# Side-chain replacements in a minibinder against ribonuclease VapC

Target, ribonuclease VapC from Alphaproteobacteria: MTRYLLHTNIISNVIKPEPSGSLLAWMGAQKDEDLFIASLTVAEIRRGILEKPKGKKRSSLETWFEGSEGPQALFAGRVLSFDEKAGLVWARLMANGKARGRSRSALDTIIAAVAEANECVVVTDNEKDFEDVQIINPLRSSGSQAGDDSSNGPADSI

Starting 64-residue minibinder: MSIWLRFARRYLRRVLRRAPDSRVGQLLRKLLSDDESEEALEEFRRYYAENREEVDRFFRRYSR

Structure prediction before any mutation:
Amino acid sequence: MTRYLLHTNIISNVIKPEPSGSLLAWMGAQKDEDLFIASLTVAEIRRGILEKPKGKKRSSLETWFEGSEGPQALFAGRVLSFDEKAGLVWARLMANGKARGRSRSALDTIIAAVAEANECVVVTDNEKDFEDVQIINPLRSSGSQAGDDSSNGPADSI
Amino acid sequence: MSIWLRFARRYLRRVLRRAPDSRVGQLLRKLLSDDESEEALEEFRRYYAENREEVDRFFRRYSR
Repeated sequence: MTRYLLHTNIISNVIKPEPSGSLLAWMGAQKDEDLFIASLTVAEIRRGILEKPKGKKRSSLETWFEGSEGPQALFAGRVLSFDEKAGLVWARLMANGKARGRSRSALDTIIAAVAEANECVVVTDNEKDFEDVQIINPLRSSGSQAGDDSSNGPADSI
Repeated sequence: MSIWLRFARRYLRRVLRRAPDSRVGQLLRKLLSDDESEEALEEFRRYYAENREEVDRFFRRYSR
């Protein structure tokens, strides 16, 4: 049984008006019990909403976030914390990245660390940022542009 | 309702409006028209596992 940690970009994609069809097909093949998100992903979604100007669009997103179809409700019991175990993994991944001259963000490294600590495969369309953990990219095919499936785009503003 | 269907139902209805009758289309219509039974979901999962390229091609063709 494979546990999948959905990166924030995946959540942003599936809620678009025109999400990736291959991503949706892949998600439909998974059981809900195998799908997880990080607490950081919940935080990133909340931050994106708070960064919007007050108004009707922000209010609508706040209602969604707090309601039964928001990320906290949908993933209740499957939100994984950045705890002490993941923190020690994070320290190693950050140190190894620095030794290689890699400048991956501390936030993406948190996602990778939570995934490793919980034996999850990271689901992402940004494979370059997760080379040090197991990943799957349901959006990728040999003929697709990796960035352009997300050019519908990474939602700067879930 | 499954997480997948909560994200996908409006999109799936749009895709199915454009798609001709097909096995993938029949499975997806069953998911949307039923009370979302576990049996319908398992049938789709089984078909996807055995026919991933057909399912991916369906969405690629009728999603735009």

All structures and binding outcomes described here were predicted computationally, and none was measured.

## Round 1: S2Y

For S2Y, the predicted call was no appreciable difference. Binder Ser2, in a loop, only grazed target Asp32, as did tyrosine. Binder Arg6 and Arg45 lost hydrogen bonds to the target backbone, while Arg45 gained one at target Ala29. The starting design remained the parent sequence.

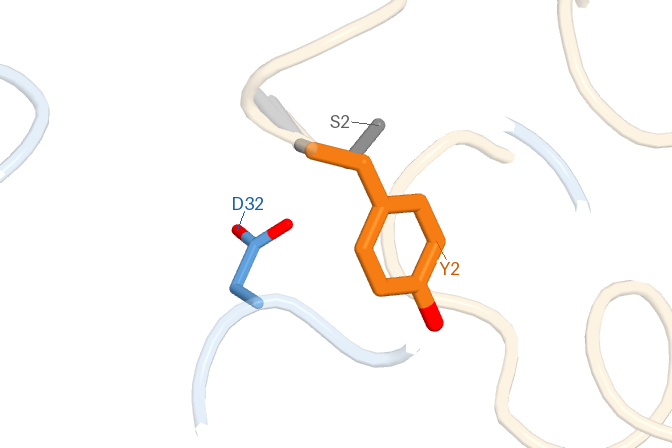
S2Y beside target Asp32, with the old side chain gray, the new one orange and target residues blue. Only one of the repeated predictions is pictured each time, with dashes for its possible hydrogen bonds; the text counts only contacts that most of the models share.

## Round 2: F44L

Model output for F44L indicated impaired binding. Binder Phe44, in helix 3, had rested on target Gly28, whereas the leucine variant could not be placed reliably. Glycine leaves the helix backbone exposed, which may suit a flat ring. Phe44 was kept.

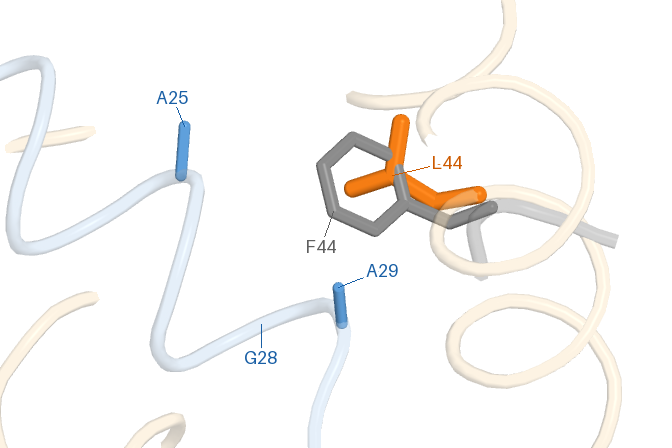
F44L laid onto the parent pose, with target Ala25, Gly28 and Ala29.

## Round 3: R45M

Applied to the parent sequence, R45M was predicted to disfavor binding strongly. Binder Arg45, in helix 3, had lain against target Ala29 and Lys31 and hydrogen-bonded to the Gln30 backbone. Methionine lacks the polar guanidinium group, a possible cause, although no dependable pose was obtained to check this. Arg45 was kept.

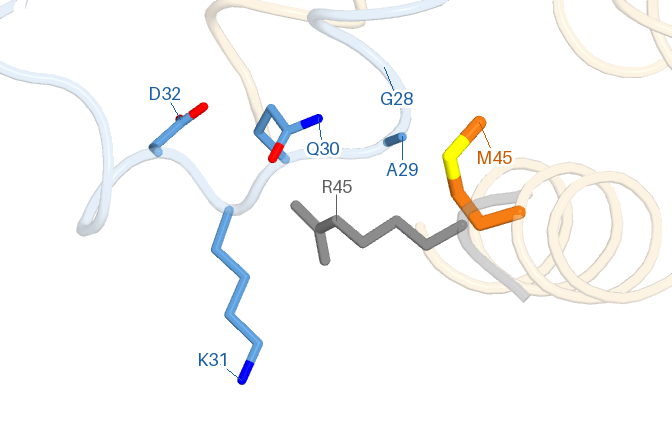
R45M with target residues Gly28 through Asp32.

## Round 4: A8N

With A8N, predicted binding improved over the parent sequence. Binder Ala8, in helix 1, had contacted target Leu24; asparagine preserved that contact and added a hydrogen bond to the target Val14 backbone. Binder Tyr11 also reached target Pro17, and binder Phe59 reached target Leu24, although the bond to target Gln30 disappeared. A compact amide appeared to suit this site, and A8N was carried forward.

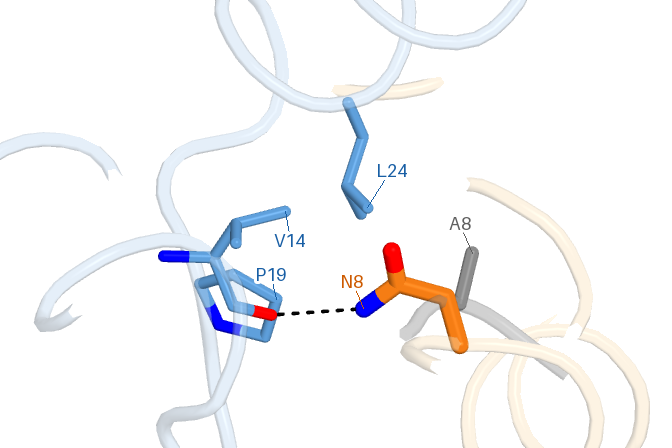
A8N with target Val14, Pro19 and Leu24.

## Round 5: R60E

The binder with R60E was predicted to be comparable to the parent sequence. Binder Arg60, in helix 4, only brushed target Gly21, and glutamate made no persistent contact. This peripheral location probably explained the tolerance of a charge reversal. The replacement was not adopted.

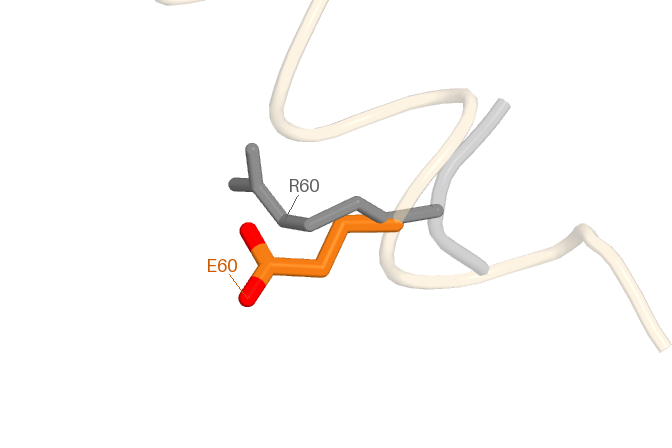
R60E, with no target residue near enough to be drawn.

## Round 6: F7M

For F7M, the predicted call was better binding. Binder Phe7, in helix 1, had met a hydrophobic patch comprising target Val14, Ile15, Leu74 and Phe75. Methionine retained only Val14 and Leu74, so the contacts alone did not explain the gain; a flexible chain may have fitted with less strain than a ring. The parent sequence became F7M/A8N.

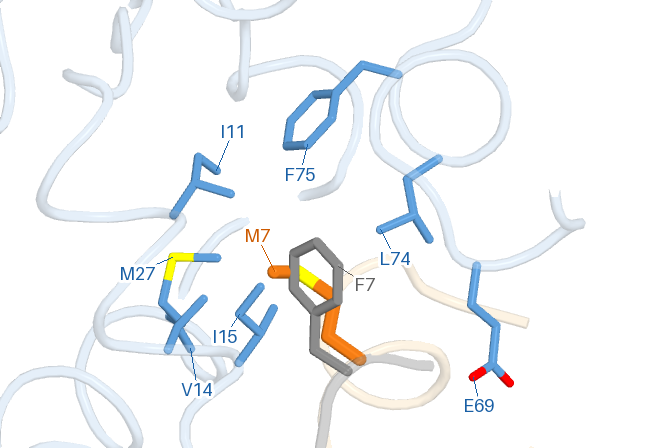
F7M with target residues including Val14, Ile15, Leu74 and Phe75.

## Round 7: F44M

Model output for F44M indicated severely impaired binding, and it was discarded. Methionine did not maintain the contact of binder Phe44 with target Gly28. Binder Asn8 also lost its bond to target Val14, and binder Arg9 its salt bridge to target Glu69. Together with F44L, this suggested that hydrophobicity could not substitute for the ring's shape.

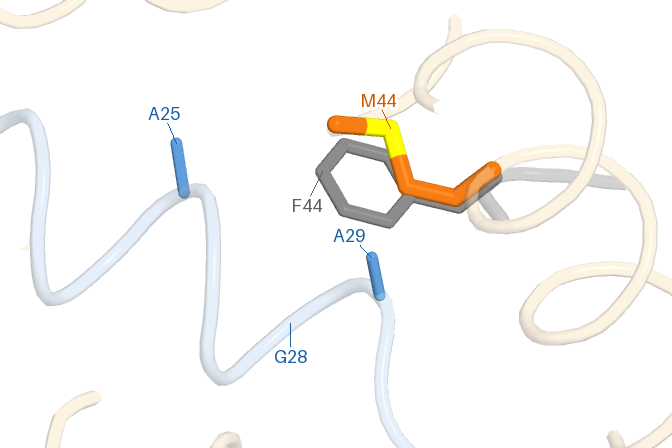
F44M with target Ala25, Gly28 and Ala29.

## Round 8: Y48T

Applied to the parent sequence, Y48T disfavored binding in the model. Binder Tyr48, in helix 3, had covered target Ala25, Trp26 and Ala29. The shorter threonine no longer reached Trp26, and a new contact between binder Val55 and target Ala25 apparently did not compensate. Tyr48 was kept.

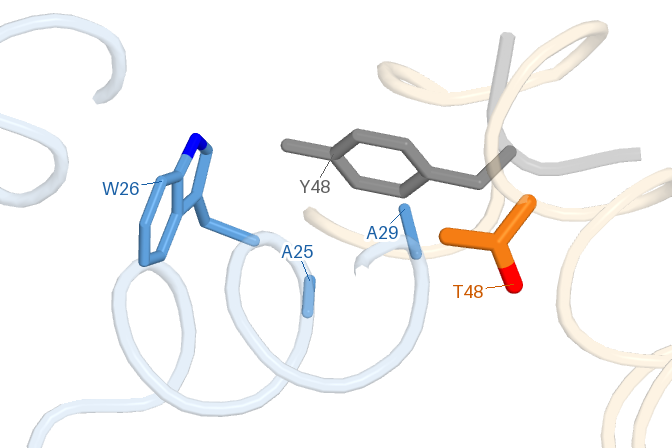
Y48T with target Ala25, Trp26 and Ala29.

## Round 9: S2Y

With S2Y, now on the F7M/A8N background, predicted binding deteriorated sharply. Either residue again only skimmed target Asp32, but binder Trp4 and Asn8 lost their hydrogen bonds to the backbone of target Leu24 and Val14, and binder Tyr11 left target Pro17. A previously neutral replacement thus seemed to unsettle helix 1 in this context, and it was discarded.

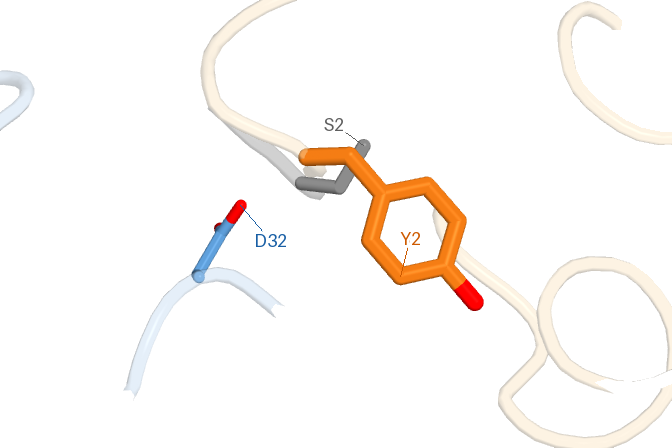
S2Y beside target Asp32.

## Round 10: R9N

The binder with R9N was predicted to be weaker than the parent sequence. Binder Arg9, in helix 1, had formed a salt bridge with target Glu69. Asparagine, shorter and uncharged, found no lasting partner, which plausibly accounted for the decline. Arg9 was kept.

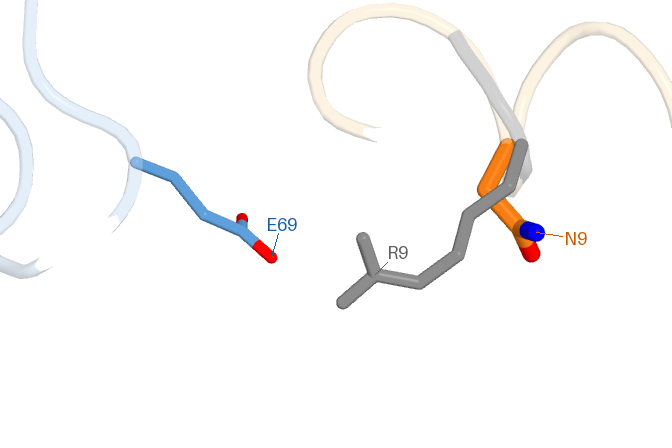
R9N beside target Glu69.

## Round 11: N8D

For N8D, the predicted call was worse binding. Aspartate stayed against target Leu24 but lost the hydrogen bond to the target Val14 backbone. Although similar in size to asparagine, it is charged and cannot donate to a backbone carbonyl, a likely disadvantage here. The replacement was rejected.

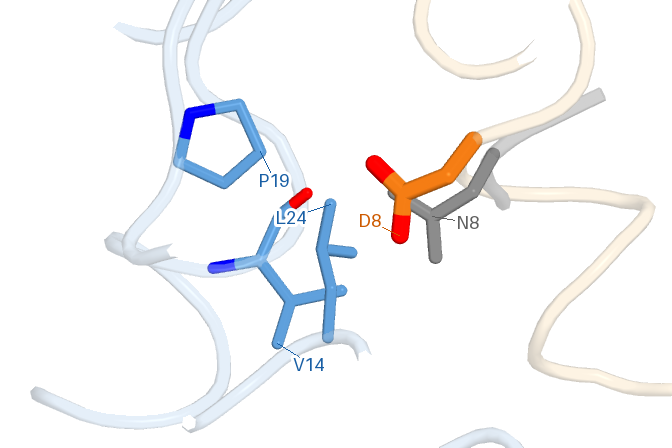
N8D with target Val14, Pro19 and Leu24.

## Round 12: N8A

Model output for the reversion N8A indicated impaired binding. Alanine still touched target Leu24, but the bond to target Val14 and the contacts gained by binder Tyr11 and Phe59 in round 4 were lost. Binder Arg45 recovered its bond to target Gln30, apparently too little to compensate. Binder Asn8 was kept.

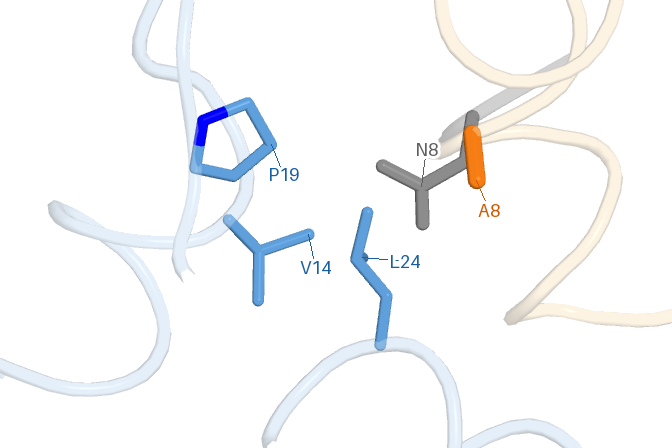
N8A with target Val14, Pro19 and Leu24.

## Round 13: N8I

Applied to the parent sequence, N8I strongly disfavored predicted binding. Isoleucine contacted target Leu24 without bonding to target Val14, and binder Tyr11 parted from target Pro17. The penalty exceeded that of alanine, suggesting that branched bulk carried a cost of its own. The parent sequence was unchanged.

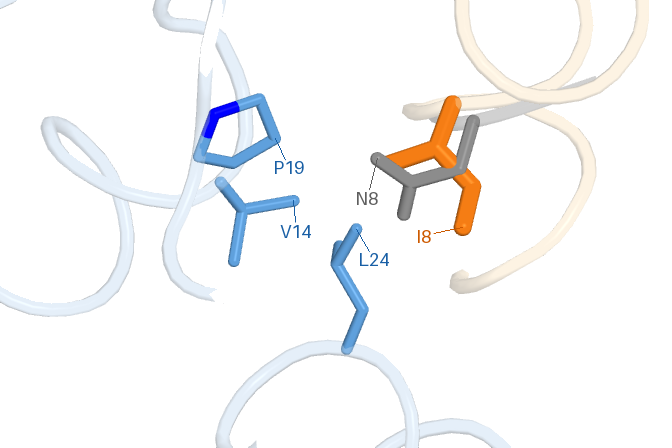
N8I with target Val14, Pro19 and Leu24.

## Round 14: D56Q

With D56Q, predicted binding held about steady. Binder Asp56, in helix 4, had touched target Ser142, whereas glutamine made only glancing contact with target Ala25. Neither interaction seemed to contribute much, and the replacement was not adopted.

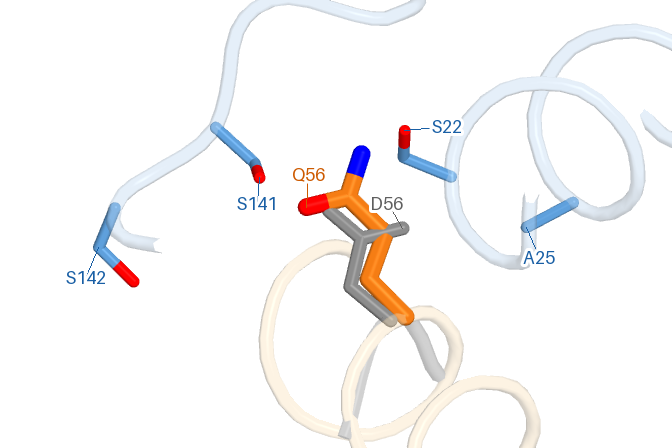
D56Q with target Ser22, Ala25, Ser141 and Ser142.

## Round 15: R45K

The binder with R45K was predicted to be much weaker than the parent sequence. Lysine retained target Ala29 but not Lys31, and binder Asn8, Tyr11 and Phe59 lost their respective interactions with target Val14, Pro17 and Leu24. With R45M, this implied a need for arginine's reach or guanidinium group beyond positive charge alone. Binder Arg45 was kept.

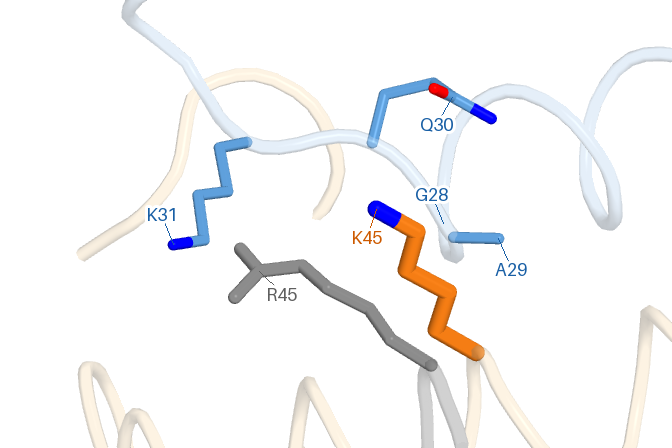
R45K with target residues Gly28 through Lys31.

## Round 16: N8Q

For N8Q, the predicted call was far worse binding. Glutamine preserved both the hydrogen bond to target Val14 and the contact with target Leu24, and added packing against Val14, yet binder Tyr11 lost target Pro17. The bond was therefore insufficient, and the extra methylene may have displaced helix 1. The replacement was rejected.

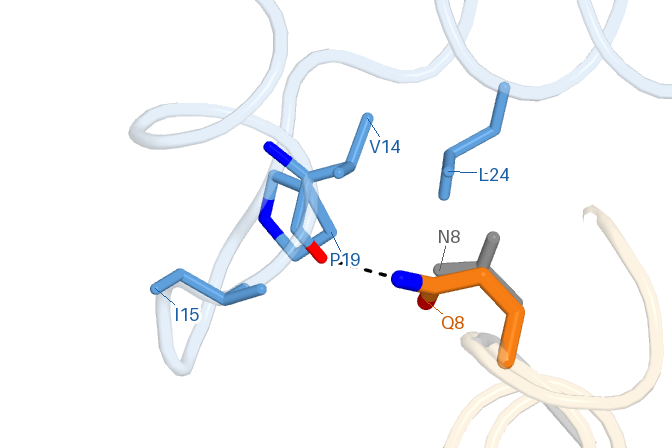
N8Q with target Val14, Ile15, Pro19 and Leu24.

## Round 17: N8M

Model output for N8M indicated severely impaired binding. Methionine lay against target Val14 and Leu24 without the hydrogen bond. Binder Arg45 regained its bond to target Gln30, but binder Tyr11 again left target Pro17. As with isoleucine and glutamine, the side chain was probably too large, and binder Asn8 was kept.

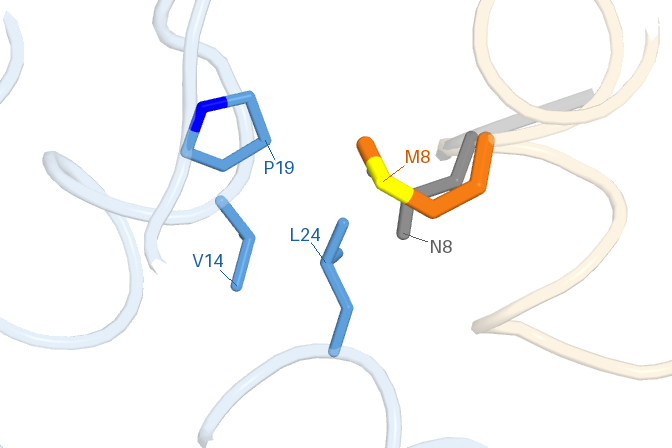
N8M with target Val14, Pro19 and Leu24.

## Round 18: L12V

Applied to the parent sequence, L12V was roughly binding-neutral in the model. Shortening binder Leu12, in helix 1, left only marginal contact with target Leu24, and the binder shifted. Among other changes, binder Trp4 exchanged its bond to target Leu24 and contact with Gly28 for packing against target Val14 and Leu74. Gains may have offset losses; the replacement was not adopted.

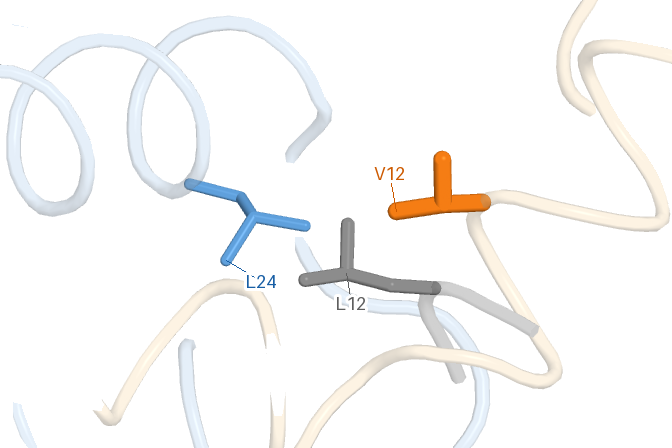
L12V beside target Leu24.

## Round 19: Y11T

With Y11T, predicted binding improved over the parent sequence. Binder Tyr11, in helix 1, had spanned the target's Pro17–Glu18–Pro19 loop and Leu24; threonine touched only Pro19. Binder Met7 gained target Ile11, while binder Asn8 lost its bond to target Val14. The contacts offered no clear explanation, although a smaller residue may have let helix 1 settle into the hydrophobic patch. Y11T was carried forward.

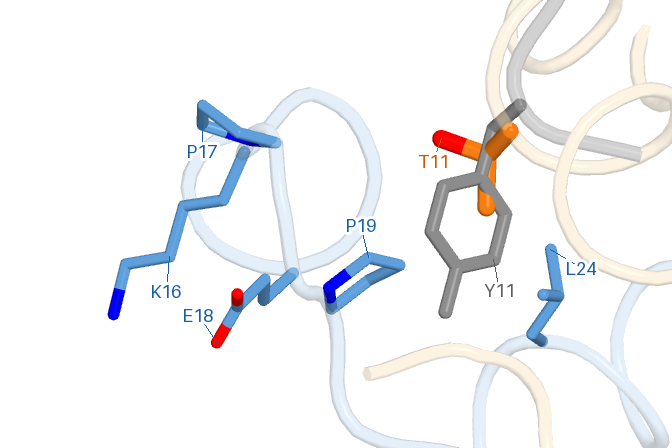
Y11T with target Lys16, Pro17, Glu18, Pro19 and Leu24.

## F7M/A8N/Y11T and the preferences of the target

The best design overall, F7M/A8N/Y11T, had a confidently modelled interface and was predicted to bind far better than the starting design.

Final sequence: MSIWLRMNRRTLRRVLRRAPDSRVGQLLRKLLSDDESEEALEEFRRYYAENREEVDRFFRRYSR

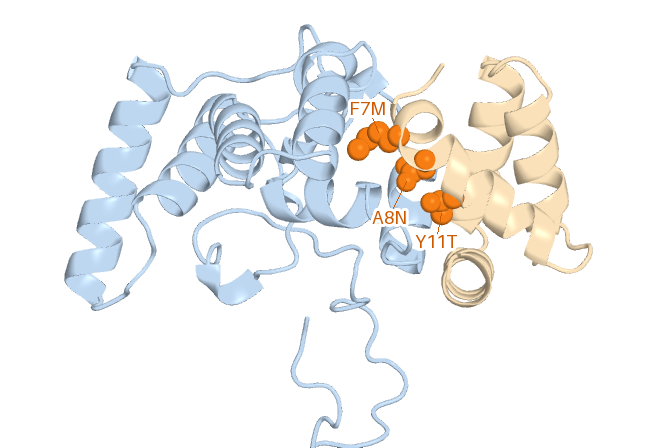
The final complex, with the target pale blue, the binder pale orange and the replaced side chains as orange spheres.

In binder helix 1, Ile3 met target Asp32, Leu74 and Phe75, and Trp4 met target Leu24, Met27 and Gly28, while binder Arg6 and Arg14 hydrogen-bonded to target loop backbone. None of these binder positions was varied. The predictions favored flexible methionine over phenylalanine at position 7, and threonine over tyrosine at position 11. At position 8 they favored a compact, neutral asparagine, and at position 9 arginine, although neither the Val14 hydrogen bond nor the Glu69 salt bridge to the target appeared in the final model.

In binder helix 3, the predictions favored aromatic rings at positions 44 and 48, over target Gly28 and the Ala25–Trp26–Ala29 surface, and arginine at position 45 beside target Ala29 and Lys31. Binder positions 12, 56 and 60 tolerated the replacements tried. The predictions argued against losing either helix 3 ring, exchanging binder Arg45 even for lysine, placing alanine, aspartate or a bulkier residue at position 8, and adding tyrosine at position 2 alongside F7M/A8N.